The target, cytochrome P450 4p1-like from Schizophora (possibly a single domain of it): MLTPTFHFNILNQFQEVFKTESLKFLQQFKGQDEAIISLNDVIPRFTLNSICETAMGVKLDEMAEKGDRYRENFRQIEECFIRRMTNPLLWSDSLFNMFAAKDYASALDVVHGFSSEIIAKRRVLLKDELDNGETTQTANDDEFIPKKRFAMLDTLIYAEKDGLIDHIGICEEVDTLMFEGYDTTSIGLIFGLMNMSLNPDKQEIVYQEIQEHIDDELSNLDISHLNKLKYLEYFIKETMRLFPSVPDMGRETNKETELANGLILPKGSQIVIHVFDIHRNPKYWDSPDEFRPERFLPENCQNRHTYAYIPFSAGQRNCIGQKYAMQEMKTLMVVLLKHFQVLPIIDPKEIVFQTGITLRTQNKIKVKLVRRK

The starting design, a 71-residue minibinder: GHKKTHKFESRSGFDVYVMLFFDDDDRVVNVLVIVKSKDGRPASISYEEVEEILRRLGVDPEDVPILVVLR

Folding the sequences together gives this model.
């Protein structure tokens, strides 16, 4: 009876993407015994490549100049968005349009043009699968779309044939998948690897756990074995406690709401939940500024208030959600830590956070990689 | 592989379309949930309601990617 071995087929496809991209990430250090890297400069390539393949079926590194233009303009959109959020003068639409919107609009045109081209090519590749409900996972990959991978975009194209979503809806959802799957996971990895560098005793615990469960050839680097890496999971959870990717979240009431303390909120009240501060509240967290993965051992979670730990935004989708992010982060960390120690360059007291939708710093976060013997 | 589409009504009265995508071994490999408003209210659904619907269809929400689209 082999039923349990078939439950994770699509997550295994994502696992192959994450493994391949992790090995490509590692390749940039080939022949180097030591490297100093800015995590902010290198991590986004891994996460953008991964989400392009899982969401759109596109191997971005194989697209030469188009791939490079896409990455650069995607980065420009993110930077322009953060600049607007951190400069009150640009909150005015008139001032934004005057000083910044041309560069933003130009970058949007490049990104949307790329997405539209991929959607069009994917429709052609799925033509036989759209007829009579038959499926062929992919056509030949001479158009840079992997023939054996089922992308999230494919589900939207099938829904379009059934009249459940239109082309504009597909474009909006693709953009949402790209931004959600790229930025929040990048931030989690950047701070996760920073915390590895700042906590060498805990990095060693993670390394020994990896050595116990994952072979040196990575032949068993699958979701089943990743799920055995409990201390790495606690390490990532503690990272997201102290460095949540979305440090503040907004809510709006849809009706008059009475709080437990008797306060009545009118319909349409704007509520901001300060996740960053909740995760540091000493009412819920002993020594809240201490990095301590052991907080997430089952015996230490028993009396924690359900909402004391809210590391993911309410807008995060399950296809890009917590399971995807954890699997992606674990995979890169496993591959990297098997080959390198991660050593500190920064003093954590020198970290200066920026205001924004996602957690950002004024200075780039650098680490030193030292090849393991 | 093939697909199947199921239609539900949410507790809030929205149309809910659940598309299940199967591989060649008849395992569910992807789920698309489309929630449509029919009365001008912004479409919404809670994650808990999505999980309940999927479990009724024999799909463990922990085992598959789920994309939720609100239209």
């Amino acid at each position: 009876m082999l039923t349990p071995t078939f439950h994770f087929n699509i997550l295994n496809q994502f696992q192959e993407v994450f493994k391949t991209e992790s090995l490509k990430f590692l390749q940039q250090f080939k022949g180097q015994d030591e490297a100093i890297i800015s995590l902010n400069d290198v991590i986004p390539r891994f996460t953008l490549n991964s989400i392009c393949e899982t969401a759109m079926g596109v191997k971005l590194d194989e697209m030469a100049e188009k791939g490079d233009r896409y990455r650069e303009n995607f980065r420009q959109i993110e930077e322009c968005f953060i600049r607007r959020m951190t400069n009150p003068l640009l909150w005015s639409d008139s001032l934004f349009n005057m000083f910044a919107a041309k560069d933003y609009a130009s970058a949007l045109d490049v990104v949307h043009g790329f997405s539209s081209e991929i959607i069009a090519k994917r429709r052609v590749l799925l033509k036989d699968e759209l007829d009579n409900g038959e499926t062929t996972q992919t056509a030949n990959d001479d158009e840079f779309i992997p023939k054996k991978r089922f992308a999230m975009l494919d589900t939207l194209i099938y829904a379009e044939k059934d009249g459940l979503i239109d082309h504009i809806g597909i474009c909006e959802e693709v953009d949402t998948l790209m931004f959600e799957g790229y930025d929040t996971t990048s931030i989690g990895l950047i701070f996760g690897l920073m915390n590895m560098s700042l906590n060498p005793d805990k990095q060693e615990i993670v390394y020994q756990e990896i050595q116990e469960h994952i072979d040196d050839e990575l032949s068993n680097l699958d979701i089943s074995h990743l799920n055995k890496l409990k201390y790495l999971e606690y390490f990532i959870k503690e990272t997201m406690r102290l460095f949540p990717s979305v440090p503040d979240m907004g809510r709006e009431t849809n009706k008059e709401t009475e709080l437990a303390n008797g306060l009545i909120l009118p319909k349409g009240s704007q509520i901001v939940i300060h996740v960053f501060d909740i995760h540091r509240n000493p009412k819920y967290w002993d020594s809240p500024d201490e990095f301590r993965p052991e907080r997430f051992l089952p015996e230490n979670c028993q009396n924690r208030h359900t909402y004391a730990y809210i590391p993911f935004s309410a807008g995060q989708r399950n296809c890009i959600g917590q399971k995807y992010a954890m699997q992606e982060m674990k995979t890169l960390m496993v591959v990297l830590l098997k080959h390198f120690q991660v050593l500190p360059i920064i003093d954590p007291k020198e970290i200066v956070f920026q205001t924004g939708i996602t957690l950002r710093t004024q200075n780039k976060i650098k680490v030193k990689l030292v090849r393991r013997k | 592989g093939h697909k199947k589409t199921h239609k539900f009504e949410s507790r809030s009265g929205f149309d809910v379309y659940v598309m299940l995508f199967f591989d060649d071994d008849d395992r569910v490999v992807n789920v698309l949930v489309i929630v449509k408003s029919k009365d001008g209210r912004p479409a919404s659904i809670s994650y808990e309601e999505v999980e309940e619907i999927l479990r009724r269809l024999g799909v463990d929400p922990e085992d598959v990617p789920i994309l939720v689209v609100l239209r």

The site was a largely helical surface. The binder's strands lay against a hydrophobic patch formed by target T155, L156, Y158, A159 and L164, with acidic D162, E172 and E173 nearby. The binder also reached target F6 and I10, and the stretch from R317 to K323.

All structures and binding effects here were predictions, obtained by scoring computer-built interfaces, and none was measured.

## Step 1: I34T

Binder I34, on strand 3, packed against target L164. With I34T, the design was inferior by the score to the start, which remained the current lead. Threonine only grazed L164, and binder K36 lost its packing and hydrogen bond to that residue. The smaller, more polar side chain probably covered the leucine less well.

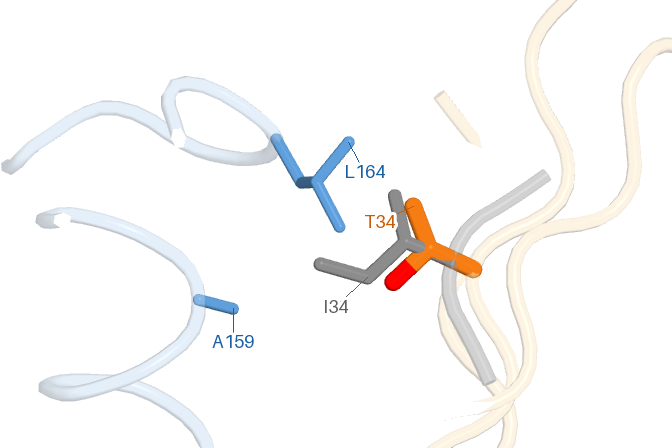
I34T beside target A159 and L164, with the old side chain gray, the new one orange and target residues blue, as in all close-ups. These views use one predicted model apiece and draw its polar contacts as dashes; a bond that most other predictions lack is treated as absent in the text.

## Step 2: F21L/L32M/R71Q

Binder F21, on strand 2, rested on target F150, T155 and Y158. L32, on strand 3, touched T155 and L156, and terminal R71 formed a salt bridge with E172. By the score, the triple mutant was far inferior. No reliable pose emerged, so its contacts could not be read. Losing an aromatic ring, a branched side chain or a charge could each have mattered.

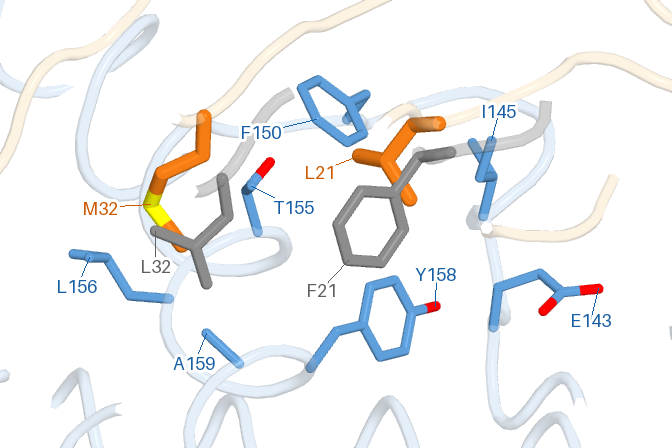
F21L and L32M near target F150, T155, L156 and Y158.

## Step 3: M19F/L67V/V69F

Binder M19, on strand 2, lay against target Y158, A159 and L164. On strand 4, L67 touched L156 and L177, and V69 touched E173. This variant also proved far inferior by the score, and its placement was uncertain. Rigid rings may have crowded the interface, or valine may have left a gap.

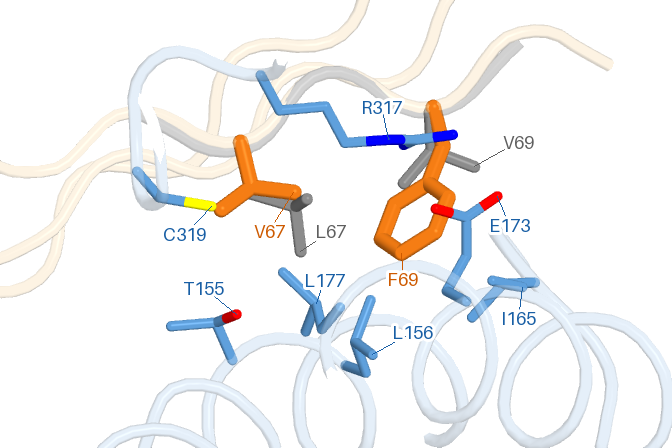
L67V and V69F, laid onto the earlier design's pose, near target L156, E173 and L177.

## Step 4: F21I/Y47A

Binder F21 covered target F150, T155 and Y158, whereas Y47, in the helix, had no consistent target contact. The pair was inferior by the score, again without a dependable pose. Isoleucine may have been a poor substitute for a flat ring among aromatic neighbors, though Y47A could have acted through the binder's fold.

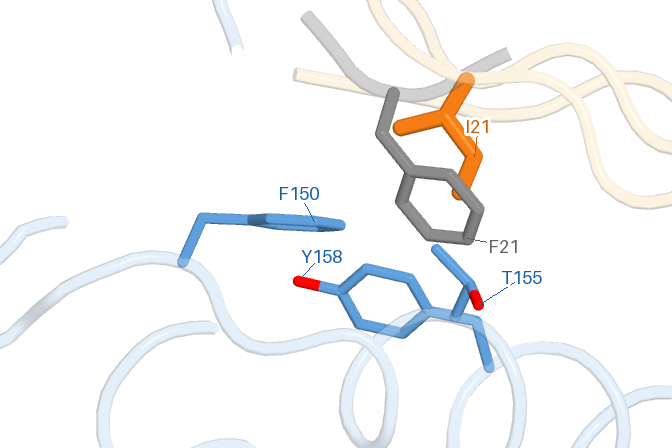
F21I near target F150, T155 and Y158.

## Step 5: R27E

Binder R27, in a loop, packed on target F6. Reversing its charge gave a design superior by the score, which became the current lead. E27 merely brushed target T3 and F6, while binder E62 gained a salt bridge with K323. The mutation stood alone and so earned the credit, but its own contacts did not explain the gain.

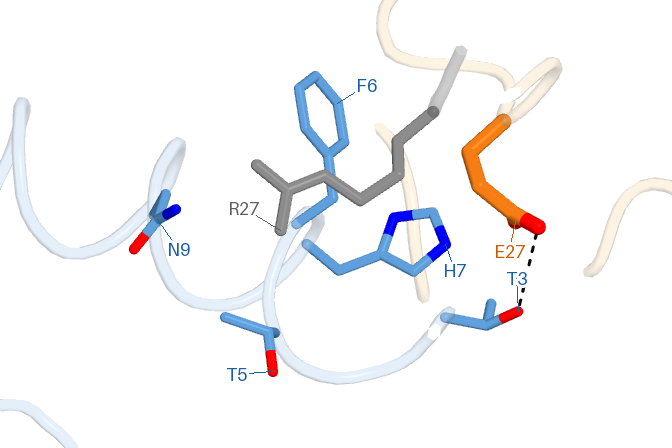
R27E near target T3, F6 and H7.

## Step 6: K3R/D63E

Binder K3, on strand 1, formed a salt bridge with target D162, and loop residue D63 touched H7. The variant was about level with the current lead by the score and was not kept. R3 retained the salt bridge and packed on Y158, while E63 added a hydrogen bond to the H7 backbone. Both mutations preserved charge, which probably left the interface much the same.

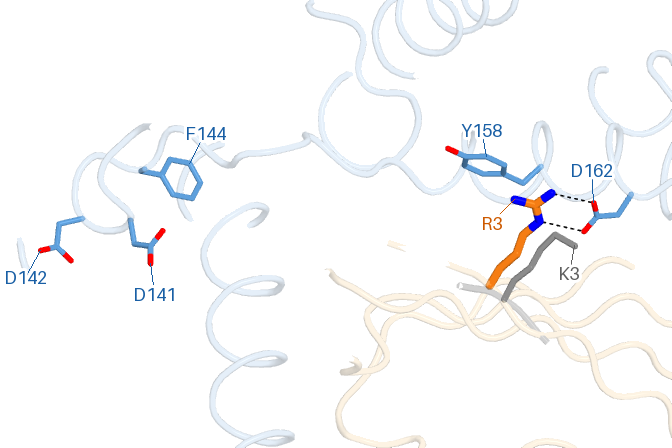
K3R near target Y158 and D162.

## Step 7: N30F/P65Y/L70W

Binder N30, on strand 3, touched target F150 and T155. On strand 4, P65 met I10 and I320, and L70 scarcely reached E173. Superior by the score, this variant took over as the current lead.

The binder settled into a shifted pose. F30 added target M152 to its contacts, and W70 packed on Q316 and C319. Y65 lay among I10, L11, F14, K323 and Y324 and hydrogen-bonded to Q327. Some contacts went, including the E62 salt bridge, but the rings probably compensated by burying more nonpolar surface. Their individual shares were unresolved.

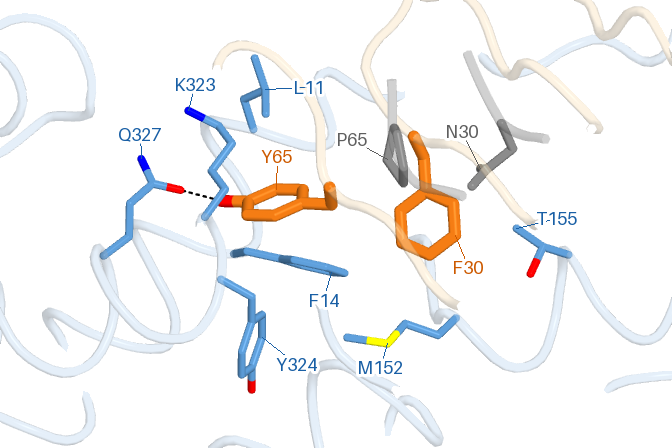
P65Y and N30F near target L11, F14, M152, T155, Y324 and Q327.

## Step 8: L32Y/S44G

Binder L32 sat on target T155 and L156, and loop residue S44 lightly touched Q316. The result was far inferior by the score. Y32 additionally reached A159, but binder L67 lost target L177, and G44 made no lasting contact. Tyrosine may have been too bulky for this patch, or glycine may have loosened its loop.

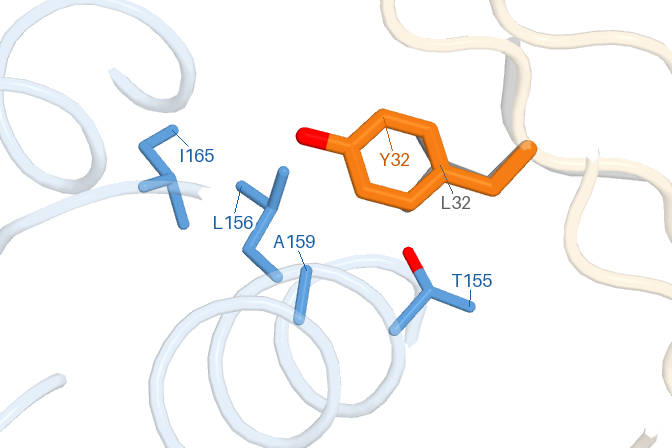
L32Y near target T155, L156 and A159.

## Step 9: F21R/F22M

Binder F21 now packed on target F6, T155 and Y158, while its neighbor F22 had no regular target partner. The score placed this variant far inferior to the current lead. R21 touched F150 and Y158 but left F6 and T155, and M22 stayed off the target. A charge probably suited this largely nonpolar surface poorly, although F22M might also have weakened the fold.

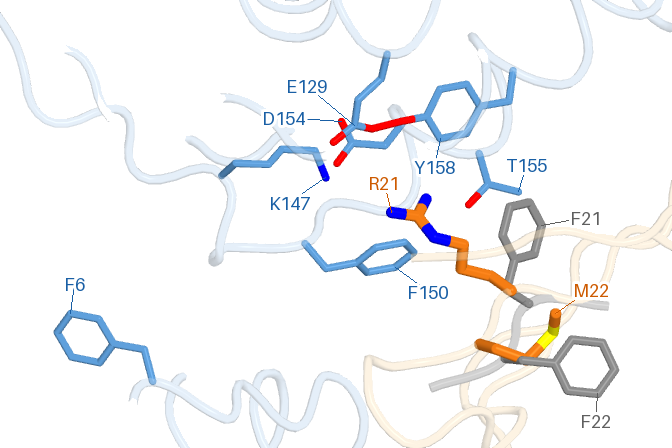
F21R and F22M with target F6, F150, T155 and Y158.

## Step 10: M19F/I45Y/Y47N

Binder M19 contacted target Y158, A159 and L164, loop residue I45 grazed Q316, and Y47 packed on N318. Together the mutations were far inferior by the score. The pose moved, F19 missed Y158, and Y45 and N47 only skimmed the target. Binder K36 and W70 also lost packing. Both variants carrying M19F had fared badly, hinting that flexible methionine fitted better, but neither isolated it.

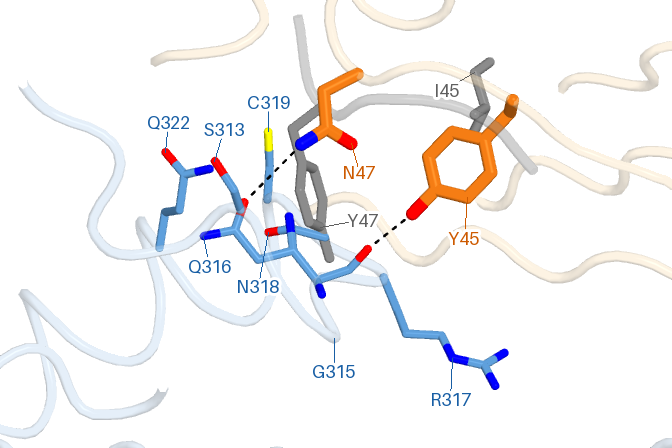
Y47N and I45Y near target Q316, R317 and N318.

## Step 11: Y65P/W70L

These mutations restored two starting residues while keeping F30. Binder Y65 had occupied the surface around target L11, F14 and Y324, and W70 had touched Q316 and C319. The reversion was inferior by the score. In a shifted pose, P65 retained only I10, and L70 had no stable contact. One or both rings therefore seemed to contribute beyond anything F30 supplied.

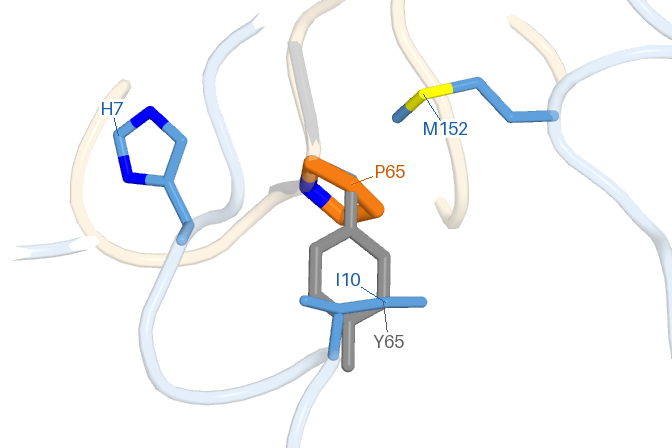
Y65P, with the old binder laid onto the new pose, near target H7, I10 and M152.

## Step 12: F21Y/R71N

Binder F21 touched target F6, T155 and Y158. R71 packed on I165 and G169 and formed salt bridges with E172 and E173. By the score, the variant came out inferior. Y21 kept the same partners, whereas N71 held I165 and hydrogen-bonded to the L164 backbone but made neither salt bridge. Lost charge pairing was the likelier cause, though binder K3, M19 and K36 also shed packing and the new hydroxyl at 21 could have contributed.

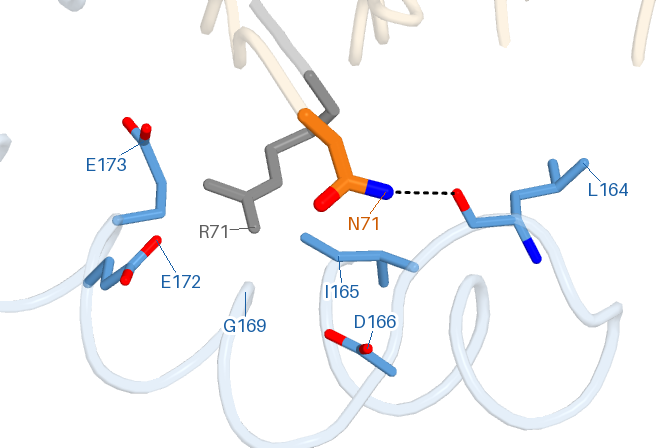
R71N near target L164, I165, E172 and E173.

## Step 13: K3Y/D24E

Binder K3 packed on target Y158 and paired with D162, while loop residue D24 barely reached F6 and H7. This pair was superior by the score and became the current lead. Y3 packed on Y158 and D162, replacing the salt bridge with a hydrogen bond. The longer E24 packed on H7 and hydrogen-bonded to its backbone. Elsewhere, binder F30 gained target F14, although Y65 lost I10 and its hydrogen bond to Q327. Closer packing from either mutation may have explained the gain.

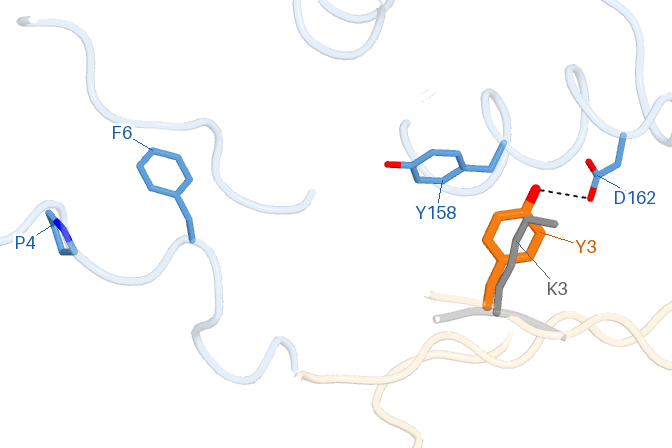
K3Y near target Y158 and D162.

## Step 14: T5Y/V69Y/W70G

Binder T5, on strand 1, skimmed target D162 and L164. V69 touched E173, and W70 lay on R317, N318 and C319. The combination was inferior by the score and was dropped. Y5 packed on D162 and L164, and Y69 added I165, G169 and a hydrogen bond to E172, but G70 hardly touched R317. Losing tryptophan's broad face, with glycine perhaps loosening the strand, may have outweighed those additions.

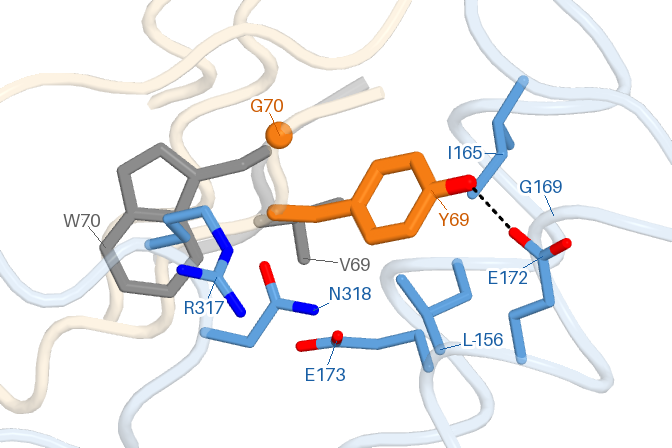
V69Y and W70G near target I165, E172, E173, R317 and N318.

## What the target favored

The best design came from step 13 and carried K3Y/D24E/R27E/N30F/P65Y/L70W. It was far superior to the start by the score, with a confidently predicted interface.

Its sequence: GHYKTHKFESRSGFDVYVMLFFDEDDEVVFVLVIVKSKDGRPASISYEEVEEILRRLGVDPEDVYILVVWR

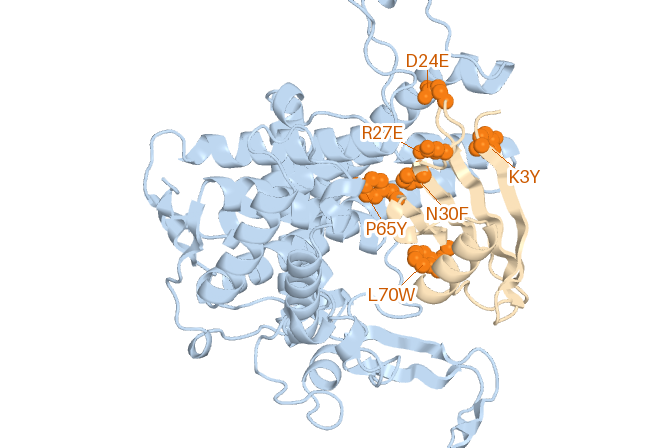
The final complex, with the target pale blue, the binder pale orange and side chains differing from the start as orange spheres.

The predictions favored a hydrophobic center, with binder M19, F21, L32 and I34 covering the target patch from T155 to L164, and L67 against L177. Around it they favored aromatic side chains: Y3 on target Y158 and D162, F30 on F14 and M152, Y65 among L11, F14 and Y324, and W70 along R317 to C319. At the edges they favored positive R71 facing target E172 and E173, and glutamate at binder positions 24 and 27.

Changes to avoid, by the same predictions, included threonine at 34, replacing F21 or L32, phenylalanine at 19, neutralizing R71 and shrinking Y65 or W70. Only I34T and R27E were tested alone, so the other preferences rested on combined mutations and modelled contacts.